The binder covers a largely hydrophobic patch on PTS sugar transporter subunit IIB, formed by a helix and neighbouring loops, with a few charged side chains among them.

Target sequence: MKIITVCTMGIGTSILLKMNVEKVLDQLGLSGSVEASDLGSARGASQSADLIMTNAEMARALSDVAVPVAVVHNFMDTEEIARALREAARQ

Starting minibinder, 74 residues: PSRMEFAISFKRVERKVVRRGERLGFGKRSIDLFKDVMDDIFEKGYDLFVNMSDDRLEIAMFEMFLVIKAYNDN

Predicted complex (target, then binder):
Amino acid sequence: MKIITVCTMGIGTSILLKMNVEKVLDQLGLSGSVEASDLGSARGASQSADLIMTNAEMARALSDVAVPVAVVHNFMDTEEIARALREAARQ
Amino acid sequence: PSRMEFAISFKRVERKVVRRGERLGFGKRSIDLFKDVMDDIFEKGYDLFVNMSDDRLEIAMFEMFLVIKAYNDN
Repeated sequence: MKIITVCTMGIGTSILLKMNVEKVLDQLGLSGSVEASDLGSARGASQSADLIMTNAEMARALSDVAVPVAVVHNFMDTEEIARALREAARQ
Repeated sequence: PSRMEFAISFKRVERKVVRRGERLGFGKRSIDLFKDVMDDIFEKGYDLFVNMSDDRLEIAMFEMFLVIKAYNDN
């Protein structure tokens, strides 16, 4: 499972989300790779990805991609991230 | 830069960001959580940060600090 994390302008927040998604994958026993990206690169990268995880603003900007987009409102909230990953795994 | 040089720069920038949070009145729990997250990032994310200037690293760290503070305060 390949996940792309996207944030508005800050590589720091994309990396923060990446790290927390990796922690949740490990906690859930799921295998996968996580790549942090910016918006400009995300559409191209989505062609090889299974899921995009991002905030609501970036999800709207990526509404035209074929890959599922999961919205996370607080990147430190591992329970929210876990719910988003479980939803993505069912689809 | 070598791992040693990067470690020195990373810790220098982290200290600067912590002082900024203290000046802005951020609570001790938020500061401690930020430091813990920075330790994890240093160990796992050095490839992403090794070529960043101190200024860019500082911006990235402060962005993360704001997210961490918002989470801790809620």

All structures and binding effects here are inferred by computation rather than observed. Each step edits the parent sequence, meaning the best binder so far, and is judged against it.

## Step 1: M64I

Met64, in binder helix 3, rests against target Gly12 and Leu16. What is the expected binding outcome of M64I?

Prediction: Greatly improved binding, and M64I is carried forward. Ile64 touches the same residues, while the backbone of binder Val67 gains a hydrogen bond to target Asn74. The shorter, stiffer side chain may let the helix sit more snugly.

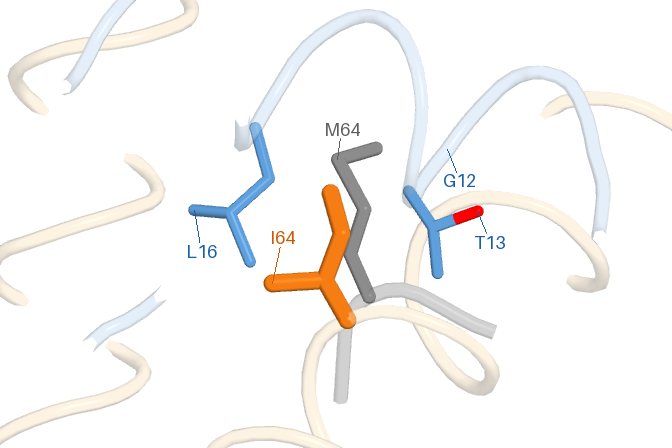
M64I beside target Gly12, Thr13 and Leu16, with the old side chain gray, the new one orange and target residues blue. These views use one predicted model apiece and draw its polar contacts as dashes; the text follows the consensus of the predictions, so the two can differ.

## Step 2: I41M

Ile41, in binder helix 2, contacts target Ile15 and Met19. Does I41M lose or gain affinity relative to the parent sequence?

Prediction: Neither, so Ile41 stays. Met41 also reaches target Leu16, but its flexibility may offset the added contact.

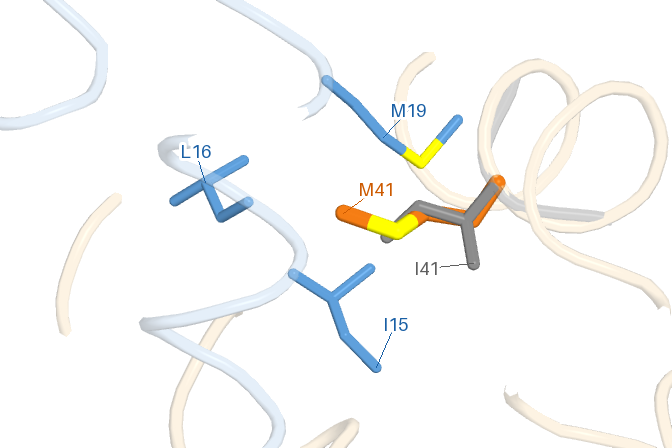
I41M with target Ile15, Leu16 and Met19.

## Step 3: L33I, A60L, Y71V

Binder Leu33 meets target Met76, Ala60 grazes target Ile11 and Gly12, and Tyr71 lies against target Asn74, Met76 and Asp77. Do L33I, A60L and Y71V improve binding, or are they a liability?

Prediction: They are a serious liability and are dropped. No reliable bound arrangement emerges. Losing the broad aromatic ring or crowding position 60 could contribute, but the edits are not separated here.

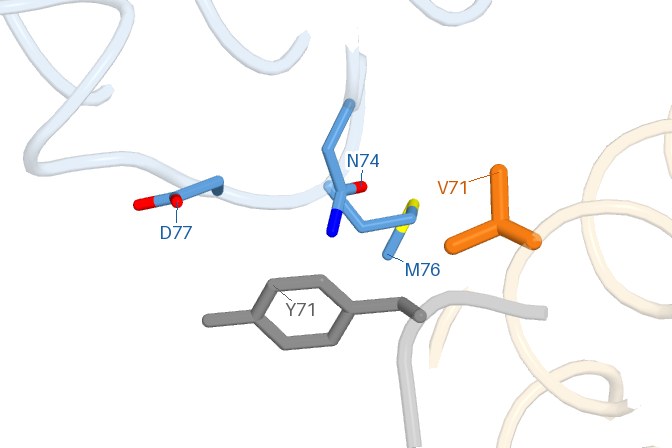
Y71V beside target Asn74, Met76 and Asp77.

## Step 4: G45V, R56I, E63H

Binder Gly45 brushes target Met19, Arg56 has no consistent partner, and Glu63 hydrogen-bonds to the backbone of target Gly12. Up, down, or flat: binding after G45V, R56I and E63H?

Prediction: Sharply down, and the parent sequence stands. The binder's placement becomes uncertain. Histidine may fail to replace glutamate's hydrogen bond, though any of the edits could be involved.

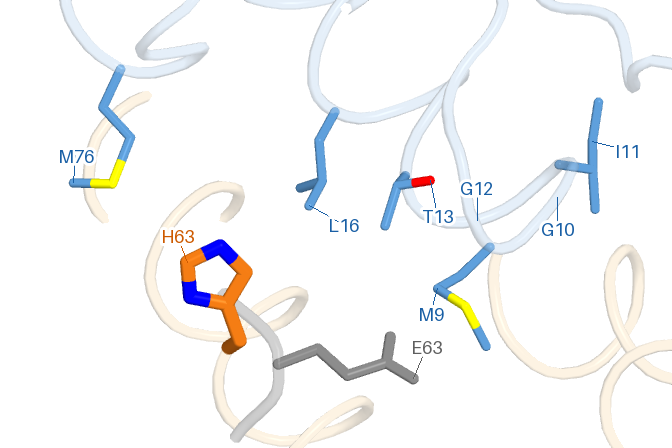
E63H near target Met9 through Thr13, Leu16 and Met76.

## Step 5: G45V

Binder Gly45, just within reach of target Met19, now changes alone. What is the impact of G45V on binding strength?

Prediction: Essentially none, so glycine stays. Val45 and binder Asp40 settle against target Met19, and binder Leu48 reaches target Lys18. However, binder Ile41 releases target Ile15 and binder Lys44 releases Met19. These trades seem to cancel, pointing to R56I, E63H or the combination as the cause in step 4.

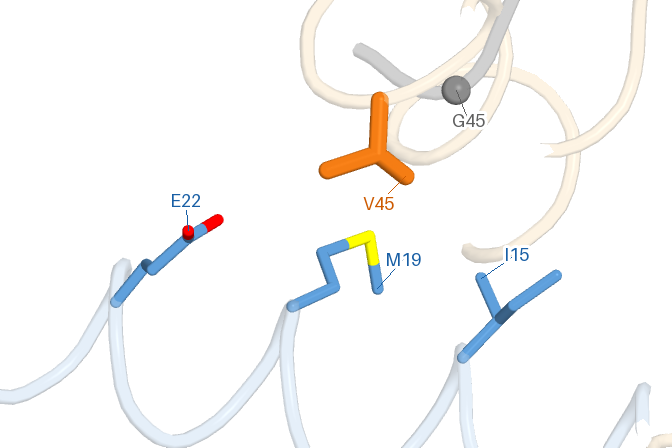
G45V with target Ile15, Met19 and Glu22.

## Step 6: I41V, I64S, I68T

Binder Ile41 touches target Ile15 and Met19, Ile64 covers target Gly12 and Leu16, and Ile68 meets target Met76. What outcome is expected from I41V, I64S and I68T?

Prediction: Greatly diminished binding, so none is kept. The complex cannot be modelled with confidence. All three side chains shrink and two turn polar, probably leaving the hydrophobic patch poorly covered.

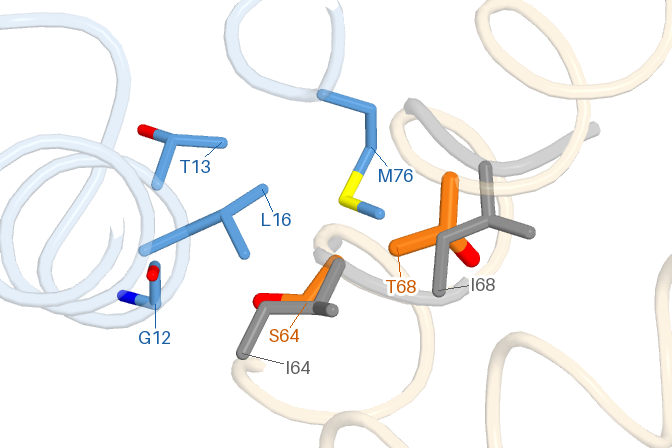
I64S and I68T laid onto the parent's pose, with target Gly12, Thr13, Leu16 and Met76.

## Step 7: L33I

Leu33, in binder helix 2, leans on target Met76. Does L33I alone lose or gain affinity?

Prediction: It loses a great deal, and leucine stays. Ile33 hardly reaches Met76, and the hydrogen bond from binder Val67 to target Asn74 disappears. Branching closer to the backbone apparently spoils the fit despite similar hydrophobicity. This edit could suffice to explain step 3, without clearing its companions.

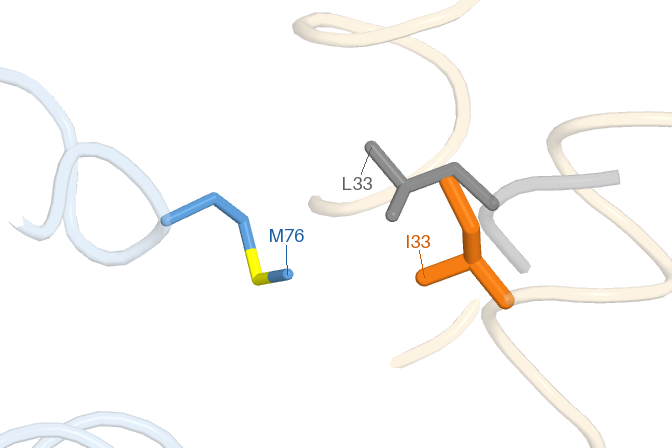
L33I next to target Met76.

## Step 8: F49Y

Phe49, in binder helix 2, sits against target Ile15. Does F49Y improve binding, or is it a liability?

Prediction: It is a liability and is not kept. Tyr49 still touches Ile15, so the contacts do not explain the loss. The added hydroxyl may be costly to shield from water.

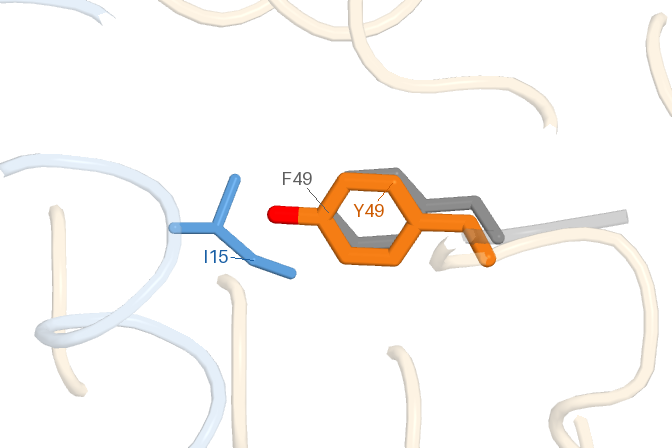
F49Y next to target Ile15.

## Step 9: I41E, F49Y, I68M

Binder Ile41 contacts target Ile15 and Met19, Phe49 shares Ile15, and Ile68 touches target Met76. Up, down, or flat: binding after I41E, F49Y and I68M?

Prediction: Down, leaving the parent sequence unchanged. The binder shifts: Glu41 keeps Ile15 and forms a salt bridge with target Lys18, Tyr49 moves to target Ile11, and Met68 to target Met19. Binder Asp40 trades target Lys23 for Lys18 and nears the like-charged target Glu22, while binder Leu33 and Val37 leave Met76. The new salt bridges apparently cannot repay these disruptions.

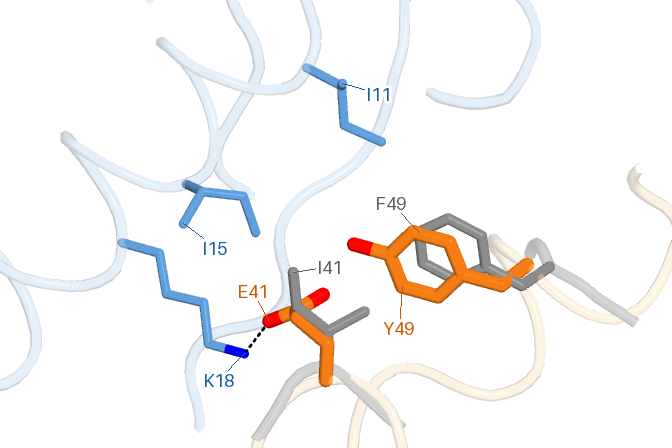
I41E and F49Y with target Ile11, Ile15 and Lys18, the old binder laid onto the new pose.

## Step 10: V67Q

Val67, in binder helix 3, touches target Leu16, and its backbone hydrogen-bonds to target Asn74. How does V67Q affect binding strength?

Prediction: It decreases steeply, so valine stays. Gln67 still meets Leu16, but the hydrogen bond goes, as does binder Ile41's contact with target Ile15. A longer, polar side chain may push the backbone out of position.

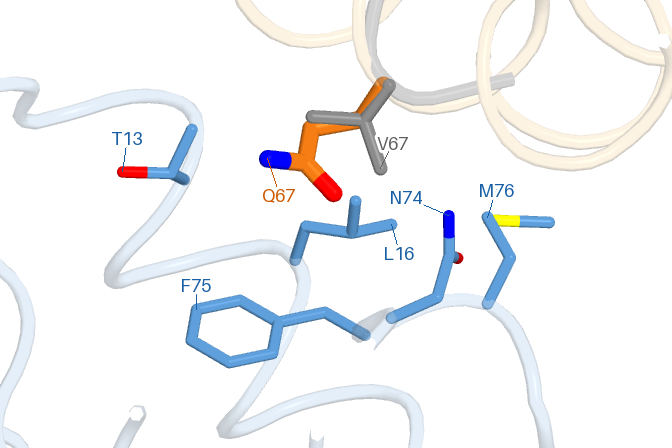
V67Q among target Thr13, Leu16, Asn74, Phe75 and Met76.

## Step 11: V37D, K44M, E63F

Binder Val37 contacts target Met76, Lys44 lies along target Met19, and Glu63 hydrogen-bonds to target Gly12. What is the expected outcome of V37D, K44M and E63F?

Prediction: Much weaker binding, and all are discarded. No dependable pose is found. Placing a charge against Met76 and removing the hydrogen bond are both plausible causes.

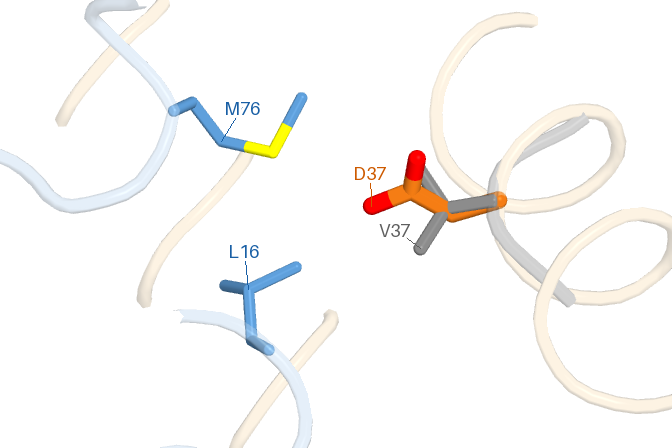
V37D laid onto the parent's pose, with target Leu16 and Met76.

## Step 12: I41L, L48K, I64R

Binder Ile41 and Leu48 share target Ile15, Ile41 also meets target Met19, and Ile64 covers target Gly12 and Leu16. Is affinity lost or gained with I41L, L48K and I64R?

Prediction: Much is lost, and the parent sequence stands. Where the binder would sit is unclear. Bulky, charged arginine in the snug site at 64 is a likely culprit, though it is not tested alone.

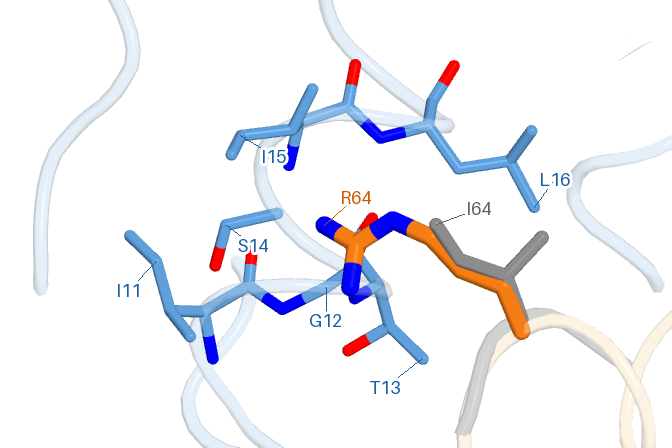
I64R laid onto the parent's pose, with target Ile11 through Leu16.

## Step 13: L48Q

Leu48, in binder helix 2, rests on target Ile15. Is L48Q an improvement or a liability?

Prediction: It improves binding and is carried forward. Gln48 touches target Ile11 as well as Ile15. Binder Tyr46 gains target Ile15 and Lys18, and binder Asp40 gains target Met19, while binder Ile41 loses Ile15 and Lys44 loses Met19. Glutamine may pack with its carbon stem while its amide stays in water.

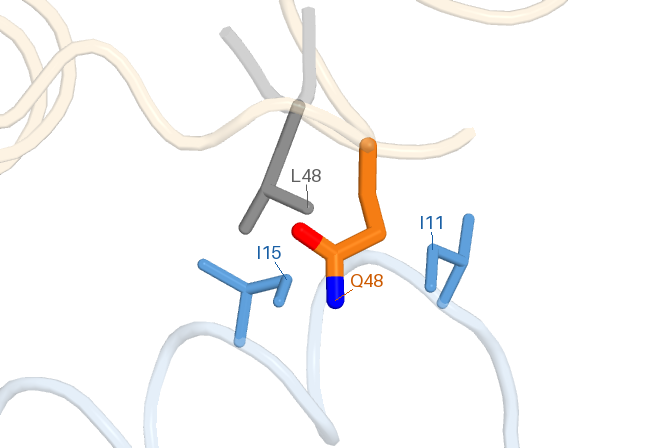
L48Q with target Ile11 and Ile15.

## Step 14: I41M, F49V, M52H

Binder Ile41 now touches target Met19, Phe49 meets target Ile15, and Met52, in a loop, contacts target Ile11. Up, down, or flat: binding after I41M, F49V and M52H?

Prediction: Up, and all three join the parent sequence. Met41 moves to Ile15, Val49 only skims Ile11 and Ile15, and His52 keeps Ile11. Binder Arg56 and Ile59 reach target Met9 and binder Lys44 regains Met19, while binder Tyr46 leaves target Ile15, Lys18 and Met19. Less bulk at 49 may let the helices resettle, but the credit belongs to the set.

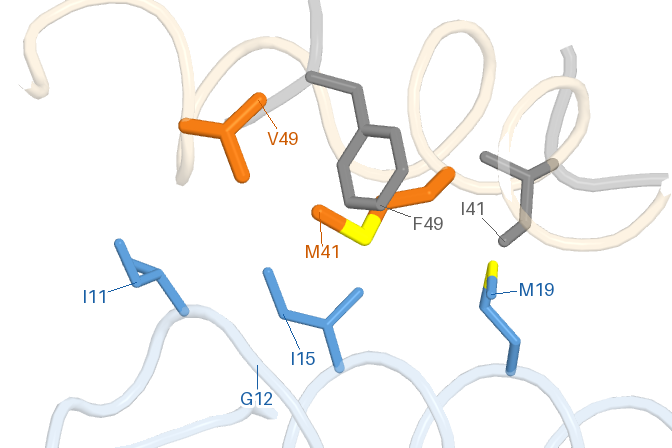
I41M and F49V with target Ile11, Gly12, Ile15 and Met19.

## Step 15: M41L

Binder Met41 lies against target Ile15. What impact does M41L have on binding strength?

Prediction: It is about the same, so methionine stays. Leu41 keeps the contact. Together with step 2, this suggests that the position accepts several similarly sized hydrophobic residues.

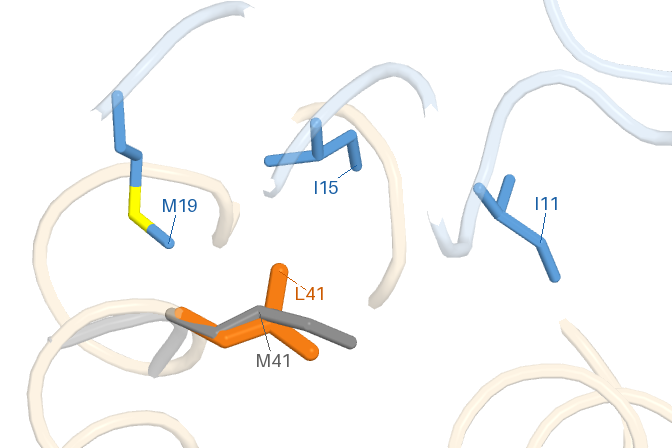
M41L with target Ile11, Ile15 and Met19.

## Step 16: V67A

Binder Val67 still touches target Leu16 and hydrogen-bonds to target Asn74. What is the expected binding outcome of V67A?

Prediction: Diminished binding, so valine is retained. Ala67 preserves the backbone hydrogen bond but loses Leu16. Glutamine does the reverse in step 10, which suggests that both interactions matter.

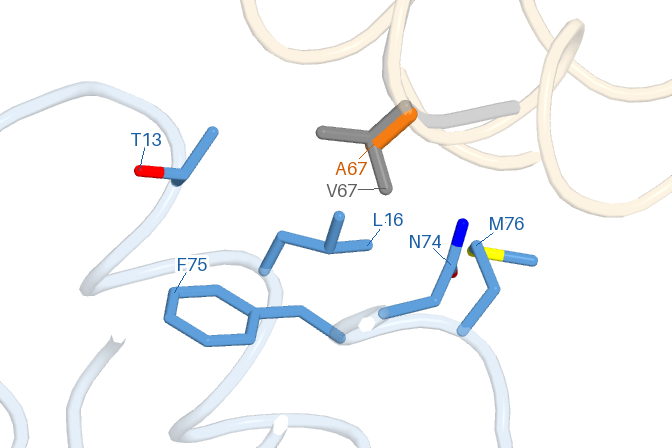
V67A among target Thr13, Leu16, Asn74, Phe75 and Met76.

## What the target wants

The best design carries I41M, L48Q, F49V, M52H and M64I. It is predicted to bind far better than the start, with a confidently modelled interface.

Final sequence: PSRMEFAISFKRVERKVVRRGERLGFGKRSIDLFKDVMDDMFEKGYDQVVNHSDDRLEIAMFEIFLVIKAYNDN

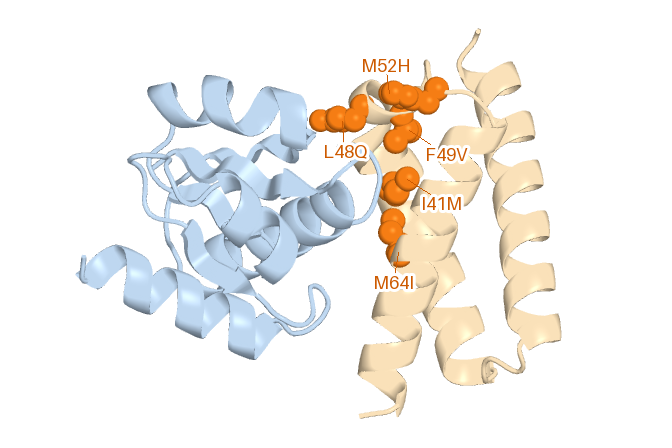
The final complex, with the target pale blue, the binder pale orange and side chains that differ from the start as orange spheres.

On binder helix 3, the predictions favor compact, branched hydrophobic residues: Ile64 against target Gly12, Thr13 and Leu16, and Val67 against Leu16 with its backbone bonded to target Asn74. They also favor surrounding target Met76 with binder Leu33, Val37, Ile68 and the aromatic Tyr71, although only Leu33 is tested alone.

Around target Ile11, Ile15 and Met19 there is more latitude. The predictions favor a medium hydrophobic residue at binder position 41, glutamine over leucine at 48, and Val49 and His52 in combination with Met41. Binder Asp40 adds a salt bridge to target Lys23, Lys44 lies along target Met19, and Arg56 and Ile59 cover target Met9.

The predictions disfavor isoleucine at binder position 33, tyrosine at 49, and glutamine or alanine at 67. On the weaker evidence of combined edits, they also argue against polar or charged residues at 37, 41, 64 and 68, and against replacing Glu63 or Tyr71.